# A nanobody against an ArsR-family regulator

A lysine on one of the target's helices sits where CDR1, CDR2 and the framework of the starting nanobody converge. The target is an ArsR-family transcriptional regulator from Carnobacterium, possibly a single domain of it.

Target sequence: MEQDYKVYAKALKVLSDETRLKIIDLLGDGELCACDLLREFSITQPTLSYHMKTLCDSGLVVSRKDGSMVKYTIDHESLNALKTFFKHMSSGMPV

Starting nanobody: QVQLVESGGGLVQPGRSLRLSCAASGYIDDILWMAWYRQAPGKQRELVASINLFGKTDYADSVKGRFTISRDNGKNTVYLQMNSLKPEDTAVYYCNVNDDDYWGQGTQVTVSS

The predicted pose of the binder on its target:
Amino acid sequence: MEQDYKVYAKALKVLSDETRLKIIDLLGDGELCACDLLREFSITQPTLSYHMKTLCDSGLVVSRKDGSMVKYTIDHESLNALKTFFKHMSSGMPV
Amino acid sequence: QVQLVESGGGLVQPGRSLRLSCAASGYIDDILWMAWYRQAPGKQRELVASINLFGKTDYADSVKGRFTISRDNGKNTVYLQMNSLKPEDTAVYYCNVNDDDYWGQGTQVTVSS
């Protein structure tokens, strides 16, 4: 298996934030807009925009324009890469 | 803050190839998204290609199939392989990280017979 620890470390650093973890959890139920997400937090819109930019730059979240609105979804391929990485660590691979 | 150094530009004939490199240094731990922009004289800077942390790429329609972006996460370096160059590709090419408003000097690419 190719080792890509720098990618995983950066991705885990992105997820090591309480707000970003909650955002990922909320998006697990489907696509949301910024207004939907703002209702779940006691943060400002600029603060949410920073978190969403970080998540999108990492590739863990995808944004799309829907008219004047921006909507967000999880990128399941990228999230599954993290799951697979952890699964390999716990799978009882030969020593 | 991050420092960006572009290289690999030059004068080439149409149909030829160039490979651009951009090395990032300084505060590199937060670099997630990397990209190449270009700016021709009298035009606005435009996004050419981007690559996210997990390696998913995106391209401007004008360069699809001809240009390939890649990155070396160990060296915090982004590359642009430019094949089948056309005169309309003539521009100063800039790399960028996280779509921030920090720019290097750029590297000139001139495609001319």

That lysine is target Lys10, and its surroundings mix hydrophobic and charged side chains. Numbering runs sequentially along each chain, with no antibody scheme. All structures are computed, and each outcome comes from comparing modelled interfaces, not from measurement. Each step mutates the working design, the best one up to that point.

## CDR2 and neighbouring loops

Step 1. Binder Phe54 rests against target Val7, Ala11, Leu60, Ser78 and Ala81. What does F54W do?

Result: Predicted binding is about the same, so Phe54 stays. Tryptophan reaches target Tyr8, Gly59 and Leu82 and hydrogen-bonds to Ser78 and the Ser58 backbone, yet these extra contacts bring no clear gain.

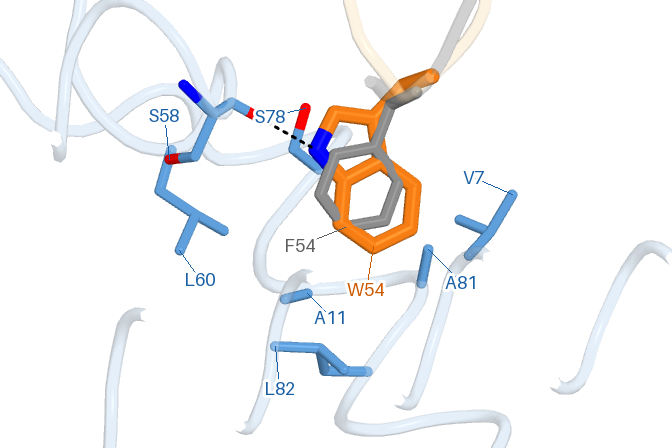
F54W near target Val7, Ser58 and Ser78, with the old side chain gray, the new one orange and target residues blue. Only one of the repeated predictions is pictured each time, with dashes for its possible hydrogen bonds; a bond that most other predictions lack is treated as absent in the text.

Step 2. Binder Leu53 touches target Val7, Lys10, Ala11 and Ser58, while binder Gly55 and Asp99 have no lasting contacts. What follows from L53I, G55S and D99T?

Result: Computed binding goes up, and all three join the working design. Binder Thr99 hydrogen-bonds to target Asp57, and binder Asp101 gains a salt bridge to target Lys53, though some contacts elsewhere disappear. Removing a negative charge near Asp57 may help, but no mutation is tested alone.

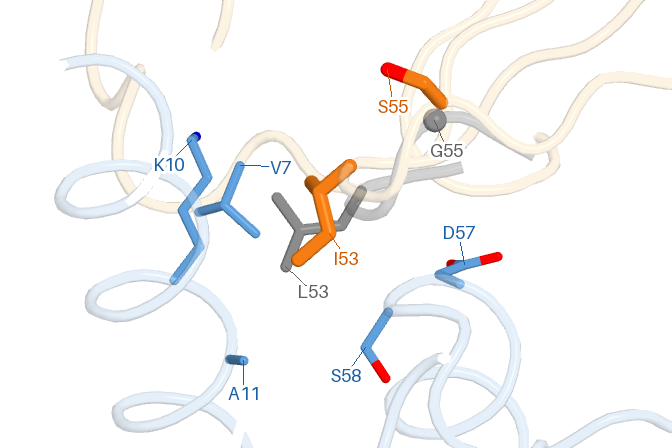
L53I and G55S near target Val7, Lys10 and Ser58.

Step 3. Binder Ile28 makes a backbone hydrogen bond to target Lys10, Asp29 grazes target Lys10 and Lys13, and Leu32 lies against target Val14, Asp57 and Ser58. How do I28T, D29N and L32I fare?

Result: The variant is far less likely to bind, by the model, and is dropped. No reliable pose emerges to show why.

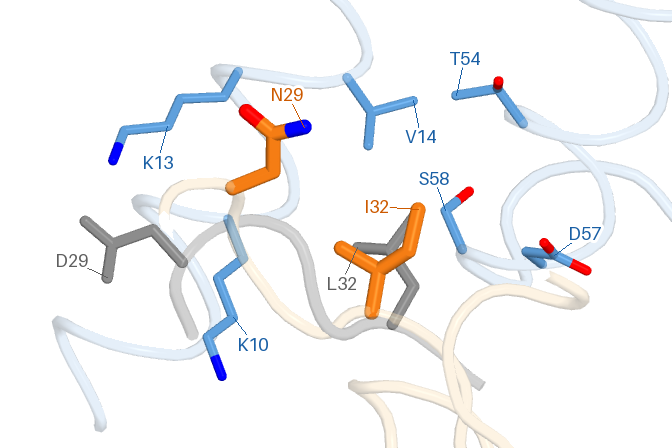
L32I and D29N near target Lys10, Lys13 and Val14.

Step 4. Binder Phe54 now contacts target Val7, Gly59, Leu60 and Ser78. What does F54Y change?

Result: Predicted binding is much weaker, and Phe54 remains. The ring loses target Leu60, and binder Ile53 loses target Ala11. The added hydroxyl may fit poorly in this largely nonpolar patch.

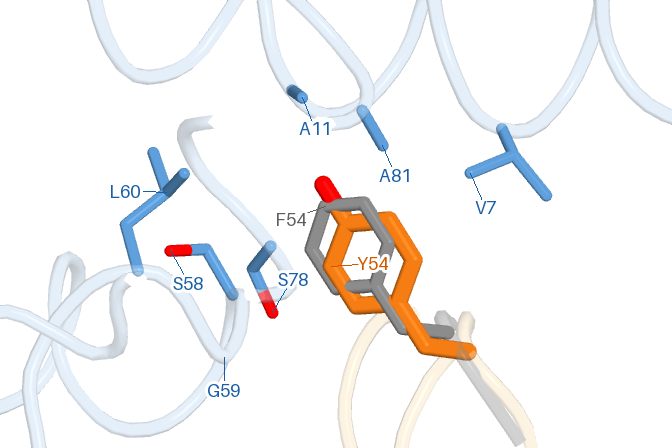
F54Y near target Val7, Leu60 and Ser78.

Step 5. Binder Ile31 bonds through its backbone to target Lys10, Trp33 leans on target Asp57, and Phe54 occupies the patch around target Val7. What about I31Q, W33K and F54T?

Result: Computed binding falls steeply, and none is kept. The model cannot place the nanobody reliably, plausibly because three hydrophobic side chains go at once.

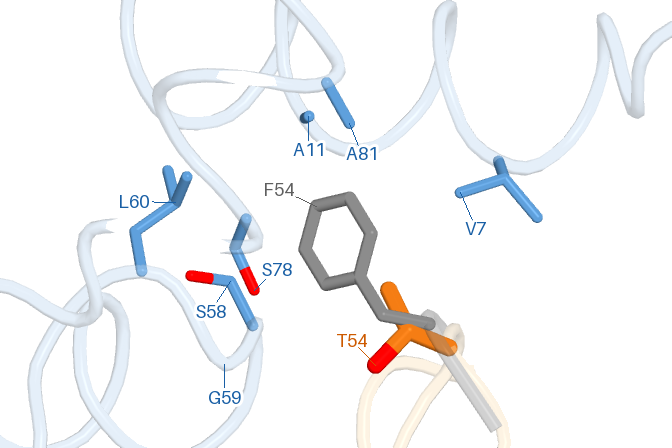
F54T near target Val7, Leu60 and Ala81.

Step 6. Binder Phe54, now flanked by Ile53 and Ser55, still meets target Val7, Gly59, Leu60 and Ser78. What does F54W do here?

Result: Predicted binding is stronger, and Trp54 is carried forward. It gives up target Leu60, adds Tyr8, Ala11, Ala81 and Leu82, and hydrogen-bonds to the Ser58 backbone. The indole probably fills the patch better while offering an NH donor. Since step 1 shows no gain, the benefit appears to depend on the mutations from step 2.

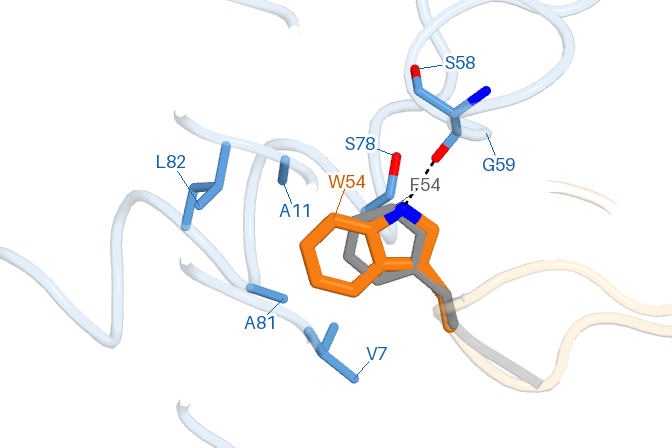
F54W near target Ala11, Ser58 and Leu82.

## The charged rim and the patch within it

Step 7. Binder Asp101 forms a salt bridge with target Lys53. Does D101E make a difference?

Result: Computed binding holds level, so Asp101 stays. Glutamate keeps the bridge, suggesting that the flexible lysine accommodates either length.

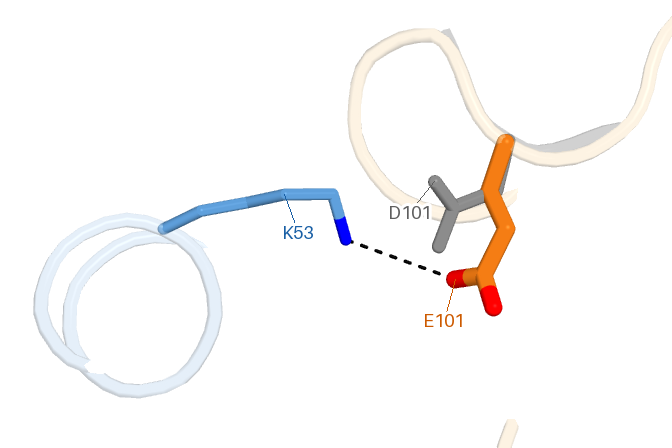
D101E beside target Lys53.

Step 8. The backbone of binder Ile28 hydrogen-bonds to target Lys10. What does I28T do alone?

Result: The variant is about as likely to bind, by the model, and is not adopted. Binder residues 28 and 31 lose their bonds to target Lys10, and the Asp101 bridge goes, while binder Asp30 settles against Lys10. I28T by itself therefore does not account for step 3.

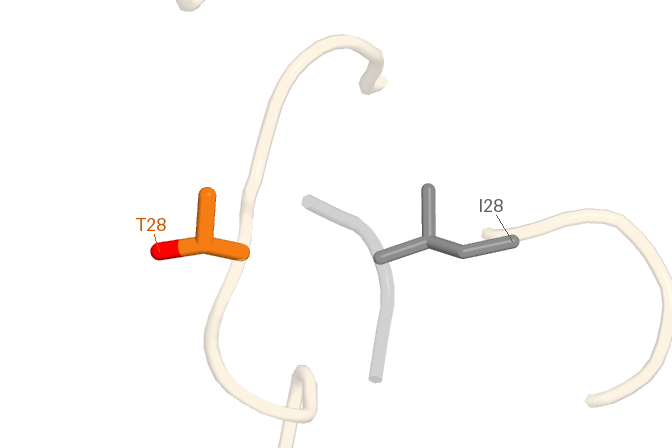
I28T, with the old binder laid onto the new pose and no target residue near enough to draw.

Step 9. Binder Asp29 skims target Lys10 and Lys13, Trp54 fills the hydrophobic patch, and Lys56 pairs with target Asp75. What comes of D29K, W54Q and K56N?

Result: Much weaker predicted binding rules this set out. There is no dependable pose. Losing the ring, losing the salt bridge and placing lysine near lysines could each contribute.

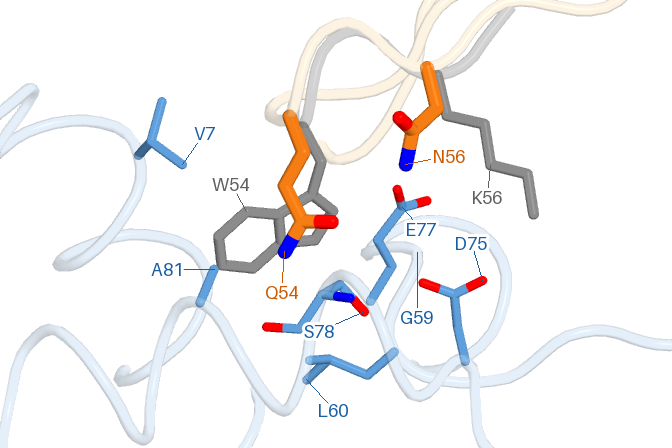
W54Q and K56N, laid onto the earlier design's pose, near target Val7, Asp75 and Ser78.

Step 10. Binder Lys56 bridges to target Asp75, Asn98 bonds through its backbone to target Lys53, and Thr99 hydrogen-bonds to target Asp57. How do K56G, N98F and T99I fare?

Result: Computed binding drops sharply, and the working design stands. The pose is uncertain, perhaps because the new side chains cannot make polar links.

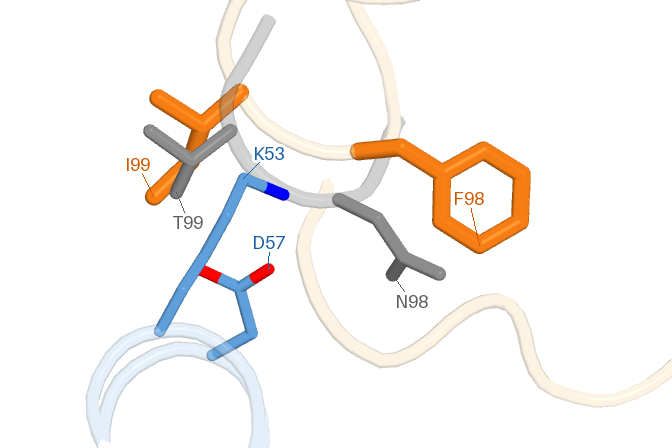
T99I and N98F near target Lys53 and Asp57.

Step 11. Binder Asn52 only brushes target Asp57 and Gly59. What happens with N52Y?

Result: By the model, the variant is much less likely to bind, so Asn52 stays. Tyrosine presses against both residues and other contacts appear, so the contacts do not explain the loss.

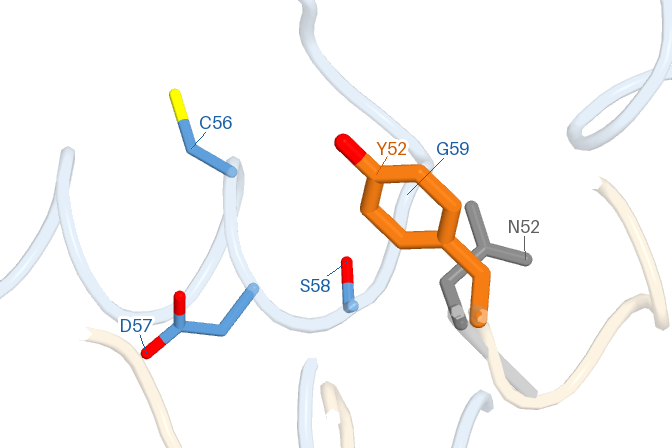
N52Y near target Asp57 and Gly59.

Step 12. Binder Ile53 touches target Val7, Lys10 and Ala11, Trp54 covers the adjoining patch, and Thr99 bonds to target Asp57. What do I53L, W54F and T99D do?

Result: Predicted binding is weaker, and the reversions are discarded. The hydrogen bonds to target Ser58 and Asp57 vanish, as does the bridge to target Lys53. Of the adopted mutations only G55S remains, and it apparently cannot sustain the gains alone.

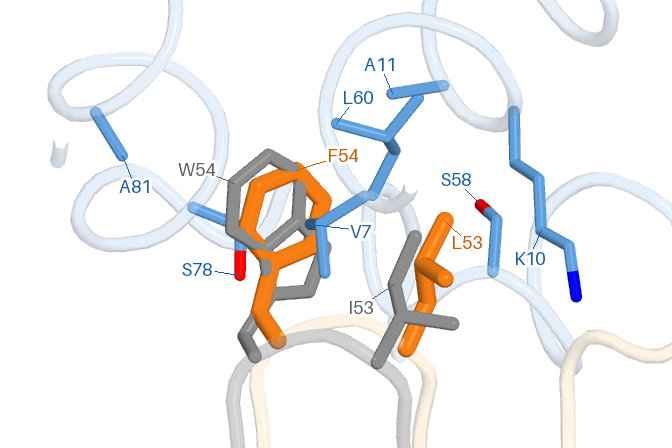
W54F and I53L near target Val7, Ala11 and Ser58.

## CDR1, CDR3 and adjoining contacts

Step 13. Binder Asp30 pairs with target Lys13, Ile31 bonds to target Lys10, and Leu32 contacts target Val14, Asp57 and Ser58. What follows from D30E, I31L and L32Q?

Result: Computed binding goes far down, and none is kept. Binder Gln32 bonds to the target Lys10 backbone but leaves Val14. Binder Leu31 keeps the backbone bond, and Asp29 takes over the salt bridge from position 30. Lost hydrophobic packing is a plausible but unisolated cause.

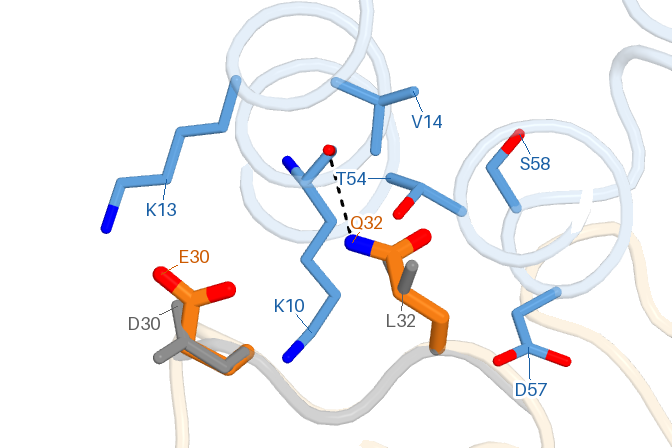
L32Q and D30E near target Lys10, Lys13 and Val14.

Step 14. Binder Ile28 bonds to target Lys10, Trp33 rests on target Asp57, and Trp54 sits in the hydrophobic patch. What about I28E, W33K and W54S?

Result: Predicted binding is far weaker, so the set is dropped. No convincing pose forms, possibly because both large rings are gone.

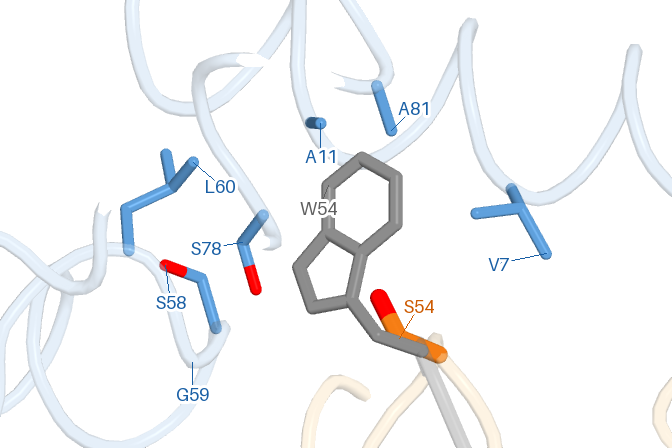
W54S near target Val7, Ala11 and Ser78.

Step 15. Binder Asn98 makes a backbone hydrogen bond to target Lys53. What does N98S do?

Result: A large fall in computed binding leaves Asn98 in place. Serine hardly reaches target Lys53 and Asp57, and binder Ile28, Thr99 and Asp101 lose their polar links. Asparagine may support the shape of CDR3.

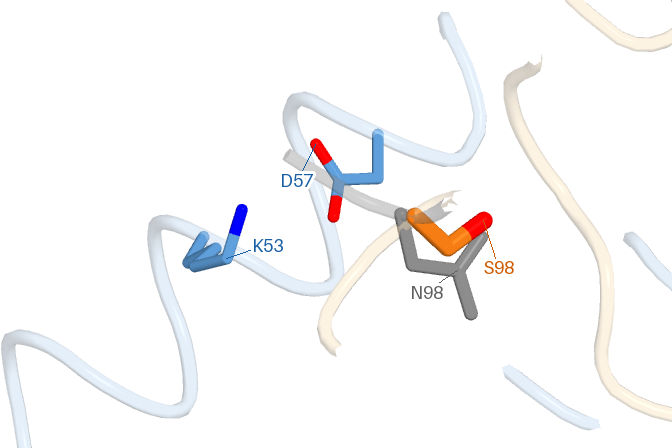
N98S near target Lys53 and Asp57.

Step 16. Binder Ile53 meets target Val7, Lys10 and Ala11, Lys56 pairs with target Asp75, and Asn98 bonds to target Lys53. How do I53V, K56Y and N98K fare?

Result: The model makes binding much less likely, and nothing is adopted. With no trustworthy pose, a lost salt bridge and repulsion from target Lys53 are only possibilities.

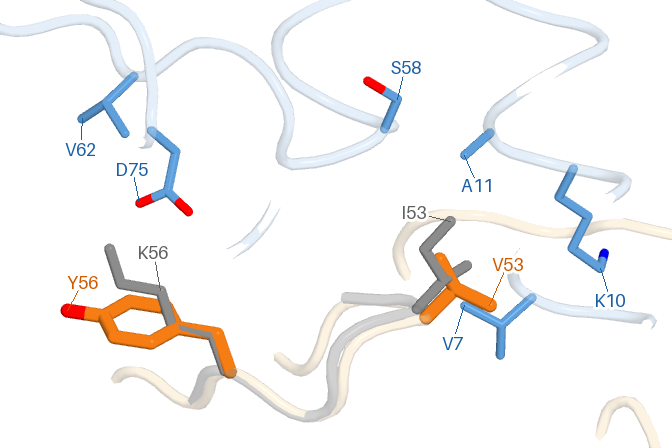
I53V and K56Y, laid onto the earlier design's pose, near target Val7, Ala11 and Asp75.

Step 17. Binder Trp33 lies against target Asp57. What happens with W33R?

Result: Predicted binding is stronger, and Arg33 enters the working design. It still rests on target Asp57. Binder Thr99 gains a backbone bond to Asp57 and contact with target Lys53, while binder Asn98 loses its bond. Positive charge probably suits the nearby aspartate, although no salt bridge appears.

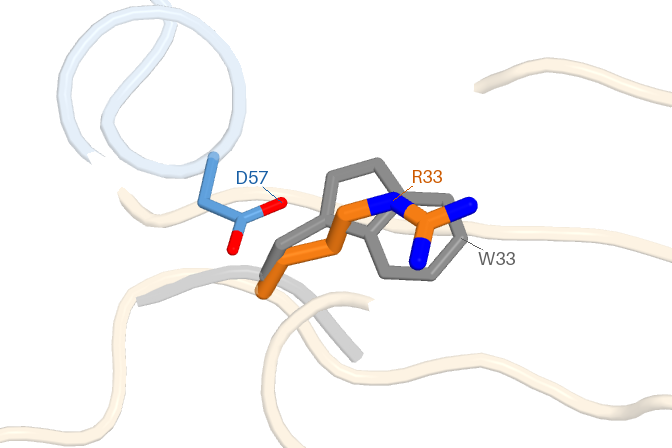
W33R beside target Asp57.

Step 18. Binder Asp101 still bridges to target Lys53. What does D101E do with binder Arg33 present?

Result: Computed binding is essentially unchanged, and Asp101 is retained. Glutamate keeps the bridge and adds packing on the lysine, again suggesting that length matters little.

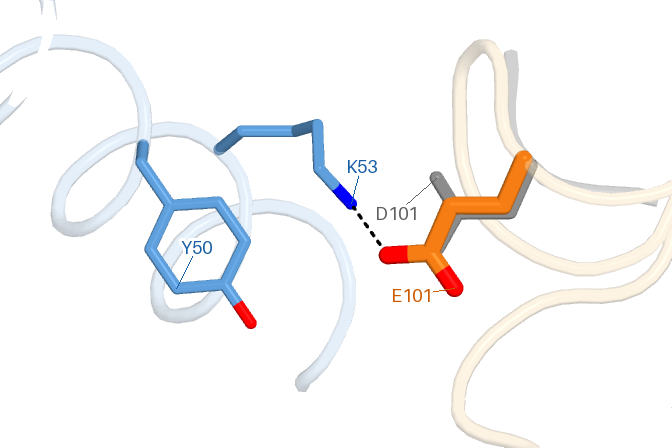
D101E near target Tyr50 and Lys53.

Step 19. Binder Ile31 hydrogen-bonds through its backbone to target Lys10. What comes of I31W?

Result: The variant is less likely to bind, by the model, so Ile31 stays. Tryptophan only grazes target Lys10, though binder Asp29 gains a bridge to target Lys13. The bulky ring may shift the loop.

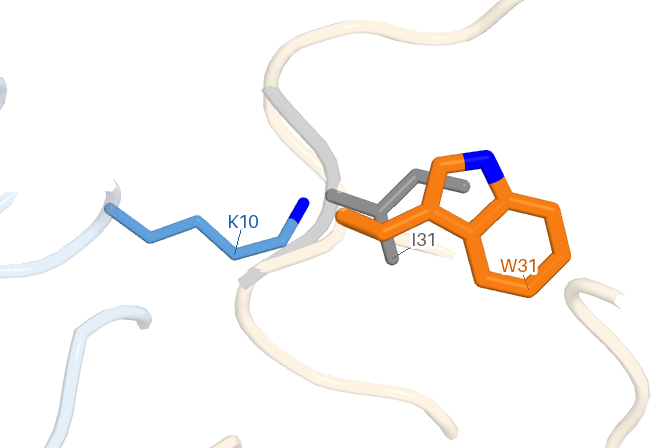
I31W beside target Lys10.

## The whole interface

The best design comes from step 17 and carries W33R, L53I, F54W, G55S and D99T. Its predicted binding is far stronger than the starting nanobody's, and its interface is modelled with confidence.

Final sequence: QVQLVESGGGLVQPGRSLRLSCAASGYIDDILRMAWYRQAPGKQRELVASINIWSKTDYADSVKGRFTISRDNGKNTVYLQMNSLKPEDTAVYYCNVNTDDYWGQGTQVTVSS

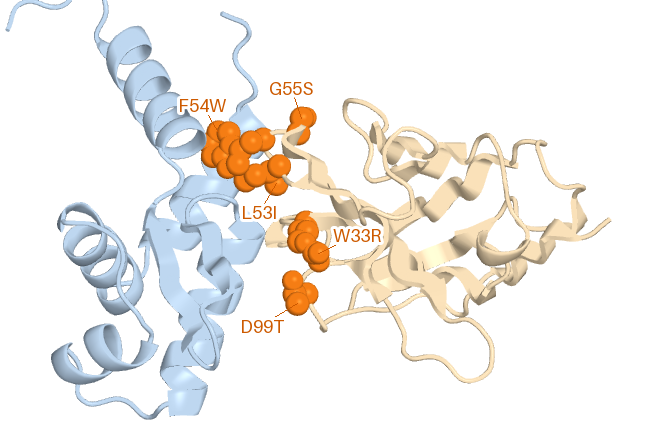
The final complex, with the target pale blue, the binder pale orange and side chains that differ from the start as orange spheres.

In CDR2, the predictions favor tryptophan at 54, in a design with Ile53, Ser55 and Thr99, to cover the target patch around Val7, Ala11 and Ala81. They also favor keeping binder Asn52. Binder Lys56 pairs with target Asp75, though it is never tested alone.

Around target Asp57 and Lys53, they favor polar and charged binder residues: Arg33, Asn98, Thr99 and either acid at 101. In CDR1, they favor isoleucine over tryptophan at 31, whose backbone bonds to target Lys10, and probably leucine at 32 against target Val14.

The predictions argue against tyrosine at binder positions 52 or 54, serine at 98, and combinations that replace the ring at 54 with a smaller polar side chain.